The target was a bacterial ArsR family transcriptional regulator.

Target sequence: MADRKTLIREYKERPKPAGVFQVKNNANGKIYLASSLNVEGSLNKQEFMLSSGAHRNKALQADWKKFGRYQFTFEILQIVKITEDPGFNVKDELSLLEEIWLEELEPVGDKGYNVNEKIREV

Starting nanobody, numbered sequentially along the chain: QVQLQESGGGLVQAGGSLRLSCAASGNTFSIKRMGWYRQAPGKEREFVAGIQGSDTFYADSVKGRFTISRDNAKNTVYLQMNSLKPEDTAVYYCAAQLYGETDWYWGQGTQVTVSS

In silico complex, binder last:
């Protein structure tokens, strides 16, 4: 039977999924879209930064203050599927997925908080 | 309510190290998030490092040089600052957010000065 310290160690040592995520303002439909080599940690970071007033995206930070935390959803859109193919590169695959989602959602101007560039959250 | 007291600041030469401490008291059972922020003269306050549960976060400018850690038994968060540079000179603030609250609690700050 695994004890608490063993379970915590196993959680910390597990592979961290890379992926594409969004922060959506449900009050106005605007989306902040980004990718990360650690998508779960990066979603936690978004909420951490917004809650402290320190998020780098000033428009998103302002809307967070205006509309409040419960208007926002934090969602993983897609996780990079790891393959055994020769030449597979998680960073390249992540970049391609981010491009696809940027084209699908177009989260700029009235539709979002992005400024027409890919965003790699760390 | 929580109270936060920073310590460990001071004058250090470039390349040196300092360890900041932030002792929390009061309603510490409800702390969800803690972090370190800094403000240099003439600049806005900026995020340095944060901790939530087992997750840690760093500003790009300090990643690889600074390490945040927590001692739950002492209700204390630390910032180990290595390879210090003159641009790290600032007042460093500890901050905490409680579960169920939107506002953060802030310490009074501790001065870190890095000389060339």
């Amino acid at each position: 039977m695994a004890d608490r310290k063993t379970l915590i160690r196993e959680y910390k040592e597990r592979p961290k999924p890379a992926g594409v995520f969004q922060v959506k303002n449900n009050a106005n439909g605007k989306i902040y879209l980004a990718s990360s080599l650690n998508v779960e940690g990066s979603l936690n970071k978004q909420e951490f930064m917004l809650s402290s007033g320190a998020h780098r995206n000033k428009a998103l930070q302002a809307d967070w203050k205006k509309f409040g935390r419960y208007q926002f959803t934090f969602e993983i859109l897609q996780i990079v599927k790891i393959t055994e193919d020769p030449g597979f590169n998680v960073k390249d695959e992540l970049s391609l997925l981010e491009e696809i989602w940027l084209e699908e959602l177009e989260p700029v101007g009235d539709k979002g908080y992005n400024v027409n560039e890919k965003i790699r959250e760390v | 309510q929580v109270q936060l007291q920073e310590s460990g600041g001071g004058l250090v030469q470039a390349g040196g190290s300092l360890r900041l401490s932030c002792a929390a008291s009061g309603n510490t059972f409800s702390i969800k998030r803690m972090g370190w922020y800094r403000q240099a003269p003439g600049k806005e306050r900026e995020f340095v490092a944060g901790i939530q549960g087992s997750d840690t976060f760093y500003a790009d400018s300090v990643k690889g040089r600074f390490t945040i850690s927590r001692d739950n038994a002492k209700n204390t968060v630390y910032l180990q600052m290595n390879s210090l540079k003159p641009e790290d000179t600032a007042v460093y603030y500890c901050a905490a957010q409680l579960y169920g609250e939107t506002d953060w609690y802030w310490g009074q700050g501790t001065q870190v000065t890095v000389s060339s």

All structures and effects on binding described here were computed, not measured.

With R33K+T102Q installed, the nanobody was predicted to be a superior binder. In CDR1, lysine kept the arginine's salt bridge to target E47 and its packing on F48, and traded a hydrogen bond to S51 for packing, though it lay near the like-charged R69. In CDR3, threonine had only grazed target S51, whereas the longer glutamine hydrogen-bonded to the backbone of R69. That reach may have helped, but the mutations were not tested separately. This candidate became the current lead.

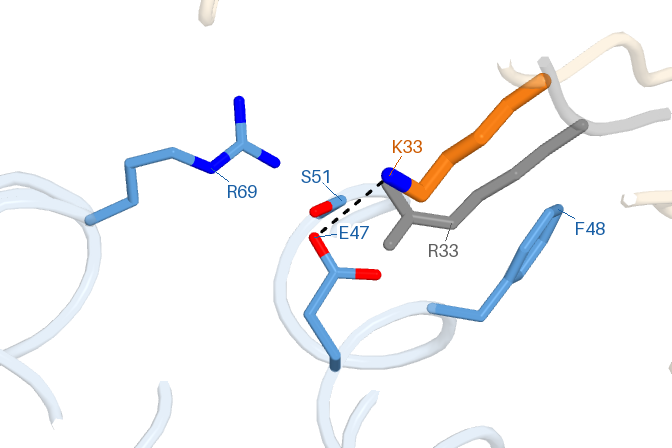
R33K is shown with target E47, F48, S51 and R69, with the old side chain gray, the new one orange and target residues blue. Here and below, any dashes link polar atoms that lie close in one sampled model; the discussion ignores those that don't recur across predictions.

Bearing Q52L+E101Y, the binder was predicted to hold the target less strongly than the current lead. The CDR2 glutamine had rested against target F48, and leucine, although more hydrophobic, found no lasting contact. Neither glutamate nor tyrosine engaged the target steadily from CDR3 position 101. The lost packing was a plausible cause, and the candidate was dropped.

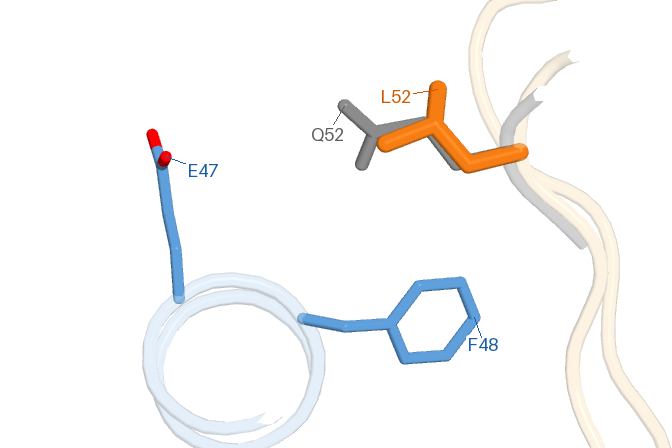
Q52L is shown with target E47 and F48.

When K33R+F57D was introduced, predicted binding weakened sharply, and no reliable binding mode emerged. In the current lead, F57 of CDR2 lay against target K45 and F48. Aspartate might in principle pair with that lysine, but it offers almost no nonpolar surface. Since arginine had been accommodated at 33 in the starting design, losing the ring seemed the likelier problem.

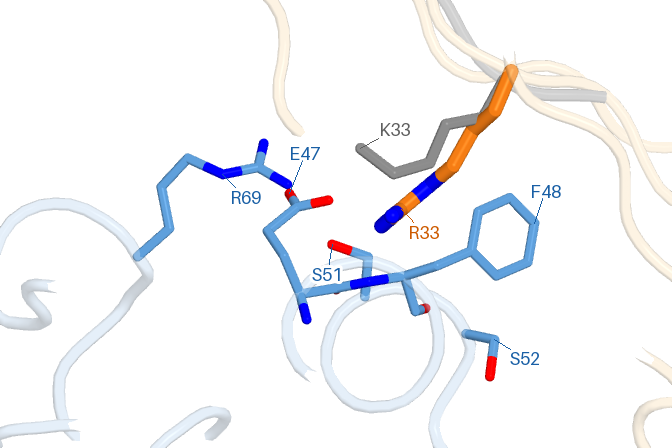
K33R, laid onto the earlier design's pose, is shown with target E47, F48, S51, S52 and R69.

F57I+W104Y appeared highly detrimental to predicted binding, leaving the docking uncertain. Binder W104, in CDR3, had packed on target S51 and hydrogen-bonded to its backbone. Tyrosine is smaller and places its hydrogen-bond donor differently, while isoleucine lacks the flat face that F57 presented to target K45 and F48. Either change could have been responsible.

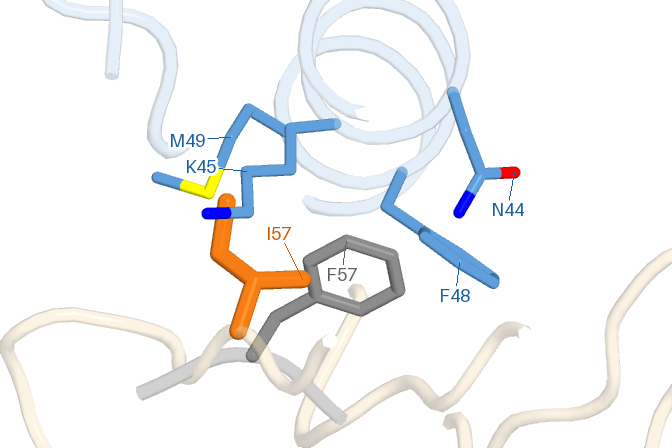
F57I is shown with target N44, K45, F48 and M49.

As for the F57V+W104Y variant, it was predicted to bind far worse than the current lead and could not be placed with confidence. Valine offers even less surface than isoleucine to target K45 and F48. Because both candidates also replaced the tryptophan beside target S51, they could not establish whether a branched aliphatic residue at 57 was harmful by itself.

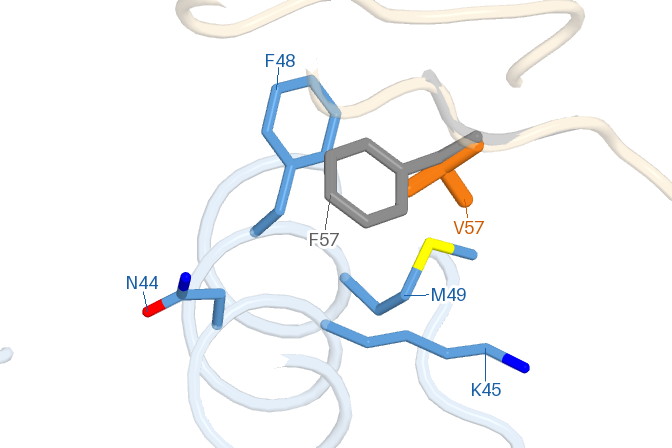
F57V, laid onto the earlier design's pose, is shown with target N44, K45, F48 and M49.

With G50L+I51F in place, the nanobody was modelled as a much inferior binder, with no dependable pose. Both original CDR2 residues had only brushed target F48. Light contact need not mean spare room, however: a leucine replacing glycine could have crowded that ring, and phenylalanine at 51 could have disturbed the nanobody's own packing.

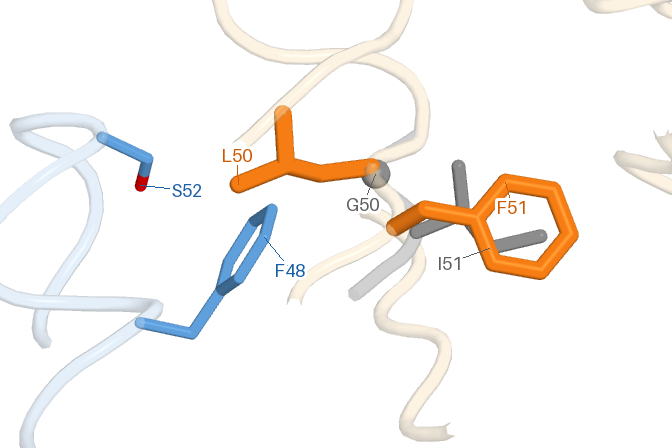
G50L and I51F, laid onto the earlier design's pose, are shown with target F48 and S52.

Carrying M34A+G50S, the binder was expected to bind far less strongly, and its placement was again unresolved. M34 in CDR1 and G50 had made only marginal contact with target F48, so lost contacts hardly explained the result. A methionine here usually points into the nanobody core, where alanine might leave a cavity, and even serine may have been too large at 50.

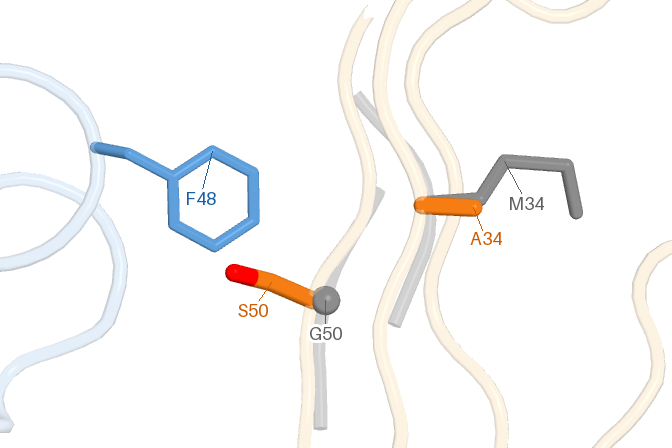
G50S and M34A, laid onto the earlier design's pose, are shown with target F48.

Once K33R+Q52N was introduced, computed binding weakened. Arginine preserved the salt bridge to target E47 and packed on E47 and F48. Asparagine, one methylene shorter than glutamine, gave up packing on target F48 and hydrogen-bonded to N44 instead. As with leucine at 52, a poorer result accompanied the loss of that packing, suggesting that the new hydrogen bond was not an adequate substitute. The current lead was kept.

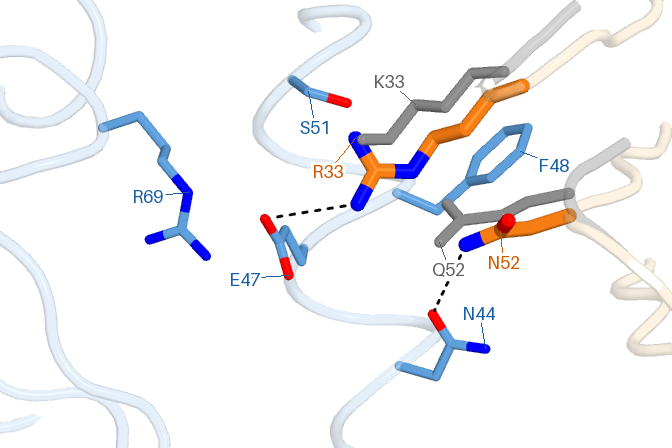
K33R and Q52N are shown with target N44, E47, F48, S51 and R69.

K33Y+I51R looked severely damaging to predicted binding and yielded no trustworthy complex. Tyrosine could not reproduce the salt bridge between binder K33 and target E47. Arginine put a long, charged chain in place of an isoleucine that scarcely reached target F48 and probably faced inward. Both were credible liabilities, and their effects could not be separated.

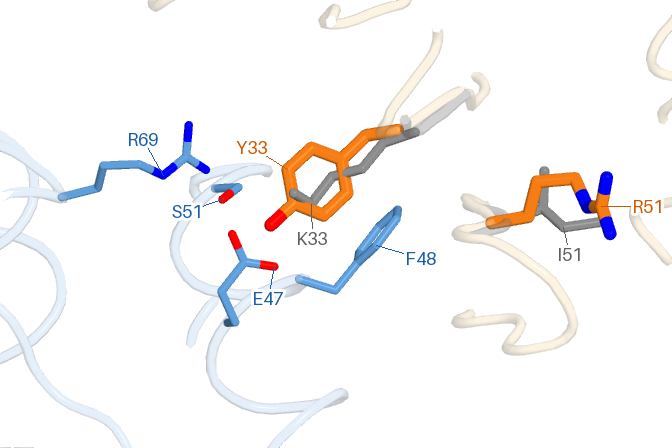
K33Y and I51R, laid onto the earlier design's pose, are shown with target E47, F48, S51 and R69.

The K32R+F57M variant, for its part, was predicted to bind worse. In CDR1, K32 had been at the edge of contact with target E47; arginine formed a salt bridge there but also approached the positive R69. Methionine still packed on target K45 and F48. Repulsion may have offset the new bridge, or a flexible chain may have fitted less well than a ring. The candidate was set aside.

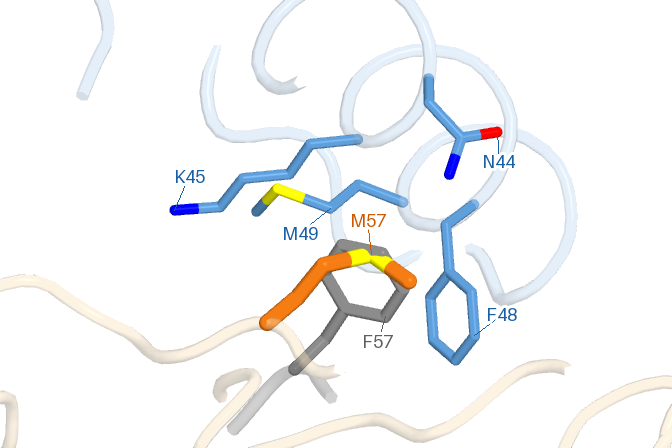
F57M is shown with target N44, K45, F48 and M49.

With K33P+Q102D installed, the nanobody proved a far poorer binder in the prediction, without a well-defined pose. Proline removed the charge that paired with target E47 and would also constrain the CDR1 backbone. Aspartate is shorter than glutamine and lacks the side-chain amide that could donate a hydrogen bond to the backbone of target R69.

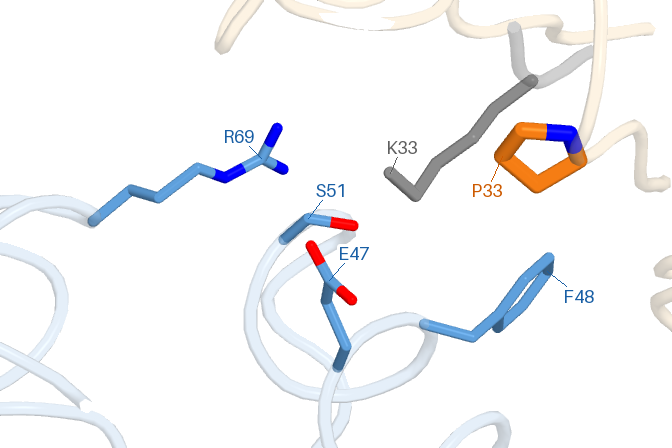
K33P is shown with target E47, F48, S51 and R69.

Bearing K33M+D55L, the binder was predicted to grip the target much less strongly, and no convincing arrangement was found. Methionine resembles lysine in shape and might have packed on target F48, but it has no charge for E47. In CDR2, leucine could not replace the hydrogen bond from D55 to target N44. Stripping out both polar interactions together was apparently too costly.

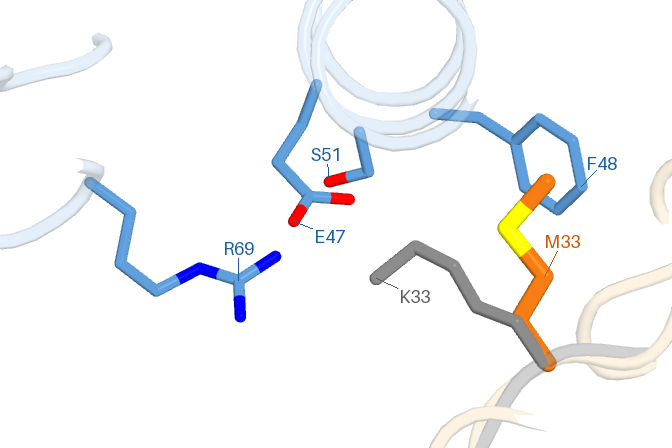
K33M, laid onto the earlier design's pose, is shown with target E47, F48, S51 and R69.

When K33R+Q102E was introduced, predicted binding stayed about the same. Arginine again bridged to target E47 and packed on F48. Glutamate lost the hydrogen bond to the backbone of target R69 and only skimmed S51, while binder W104 gained packing on target F48 and S52. These shifts may have balanced out, and either basic residue seemed workable at 33. The current lead stayed in place.

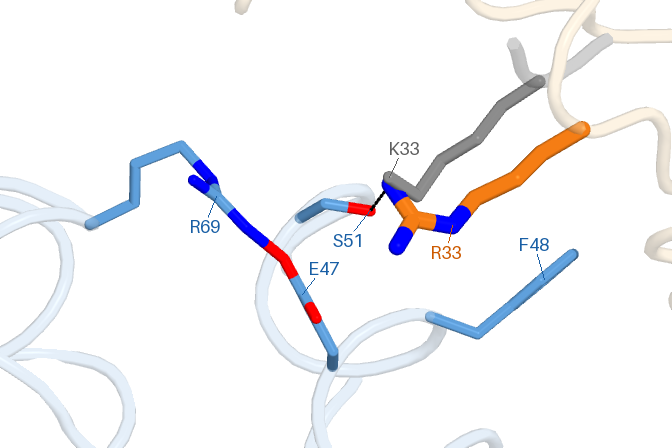
K33R is shown with target E47, F48, S51 and R69.

K32R+K33Y appeared strongly detrimental to computed binding, with no settled orientation on the target. Arginine at 32 had earlier reached target E47, yet it did not rescue a candidate lacking the salt bridge from 33. This suggested that the charge was needed at 33 itself, although the bulk of tyrosine near target F48 and S51 could also have interfered.

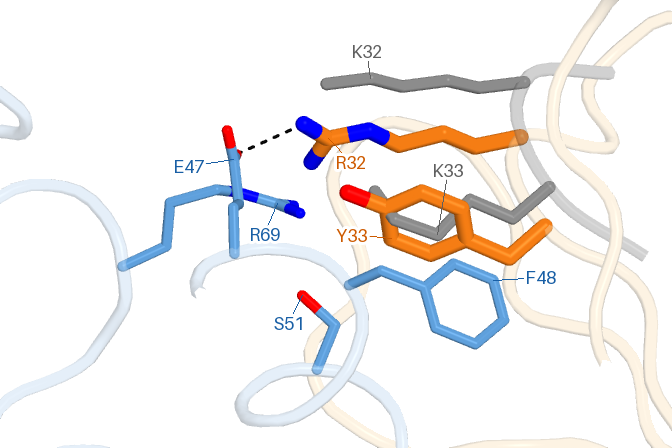
K33Y and K32R are shown with target E47, F48, S51 and R69.

In the case of G50S+I51T, the prediction was for far worse binding, and the pose was unreliable. These modest changes added hydroxyl groups where the binder had only lightly met target F48, so the contacts offered little explanation. Every candidate altering G50 or I51 had fared badly, which hinted that this stretch shaped the surface facing F48, though neither residue was changed alone.

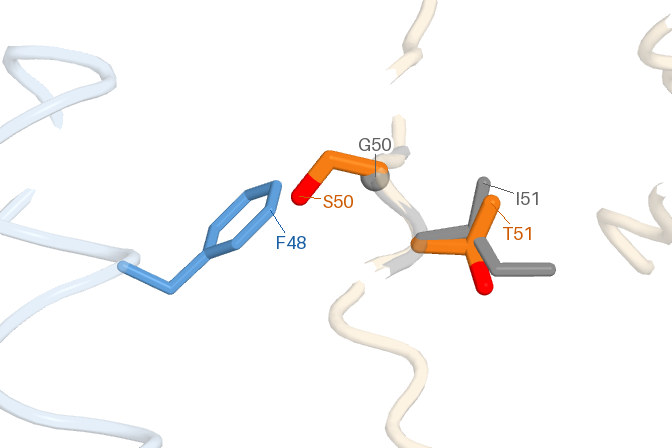
G50S and I51T, laid onto the earlier design's pose, are shown with target F48.

With K33R+F57N in place, the nanobody was predicted to be a markedly inferior binder and could not be docked confidently. Arginine at 33 had been tolerated alongside Q102E, which pointed to asparagine as the cause. Because this neutral residue fared as badly as aspartate, the trouble at 57 was probably less about charge than about losing a broad surface against target K45 and F48.

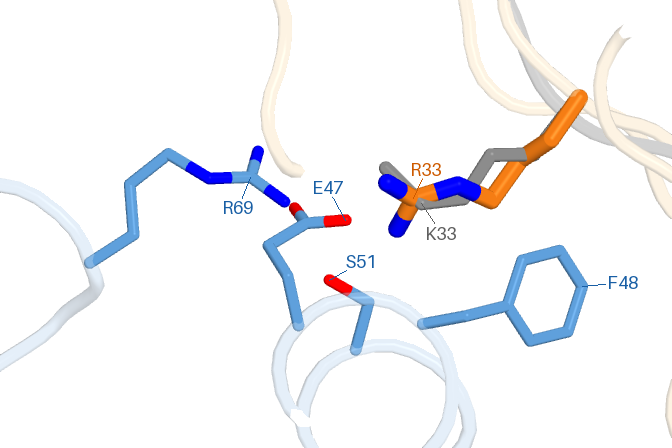
K33R, laid onto the earlier design's pose, is shown with target E47, F48, S51 and R69.

Carrying F57Y+Q102E, the binder was predicted to bind the target more strongly. Tyrosine retained the aromatic packing on target K45 and F48. Glutamate exchanged the backbone hydrogen bond for packing against target R69, and binder D55 lost its hydrogen bond to target N44. Q102E had brought no net gain alongside K33R, making tyrosine a plausible contributor, but the contacts did not clearly explain the improvement. This candidate became the current lead.

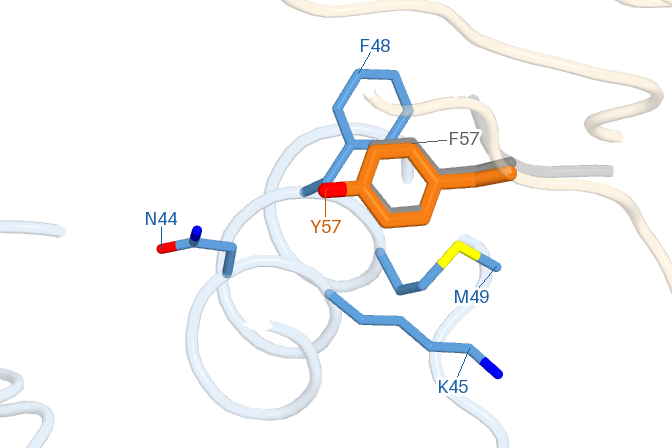
F57Y is shown with target N44, K45, F48 and M49.

When K32D+E102Q was introduced into that design, predicted binding improved. K32 had sat near the positive target R69; aspartate removed that pairing, although it now faced the like-charged E47. The restored glutamine hydrogen-bonded to the backbones of target W64 and R69 and packed on G68. The backbones of binder G100 and E101 also gained hydrogen bonds to target Y70 and R69, respectively. CDR3 thus seemed better seated, though neither mutation could take sole credit. Both were kept.

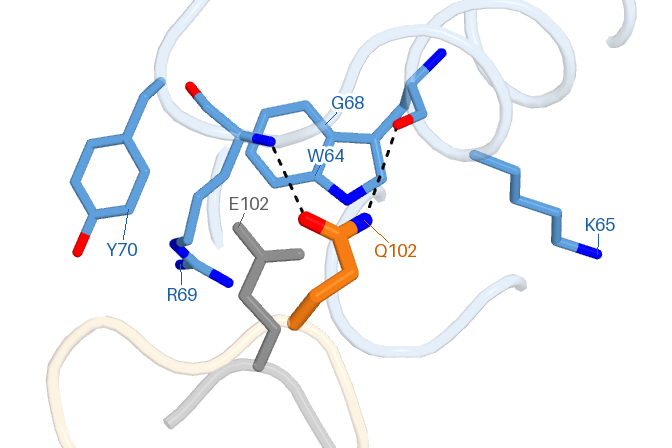
E102Q is shown with target W64, K65, G68, R69 and Y70.

That candidate was the best overall, with a confidently modelled interface and far better predicted binding than the starting nanobody. Relative to the start, it carried K32D+R33K+F57Y+T102Q.

Final sequence: QVQLQESGGGLVQAGGSLRLSCAASGNTFSIDKMGWYRQAPGKEREFVAGIQGSDTYYADSVKGRFTISRDNAKNTVYLQMNSLKPEDTAVYYCAAQLYGEQDWYWGQGTQVTVSS

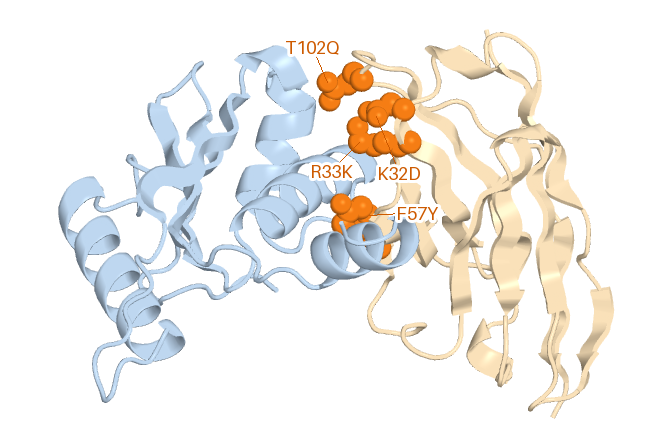
The whole final complex is shown with the target pale blue, the binder pale orange and the side chains that differ from the start as orange spheres.

The predictions favored a binder built around target F48 and its helical neighbors. That meant lysine or arginine at 33 to pair with target E47, an aromatic ring at 57 against K45 and F48, and glutamine at 52 to pack on F48. Binder W104 and framework Y37 held target S51 and S52, while framework F47 covered target F48, M49, S52 and A54; the two framework residues were never varied. At 102, glutamate was tolerated, but the best design used glutamine to reach the backbones of target W64 and R69, with aspartate at 32.

The predictions disfavored uncharged residues at 33, nonaromatic residues at 57, and leucine or asparagine at 52. They also argued for leaving binder M34, G50, I51 and W104 alone. Because every candidate paired two mutations, these preferences remained inferences, best supported where the same pattern recurred with different partners.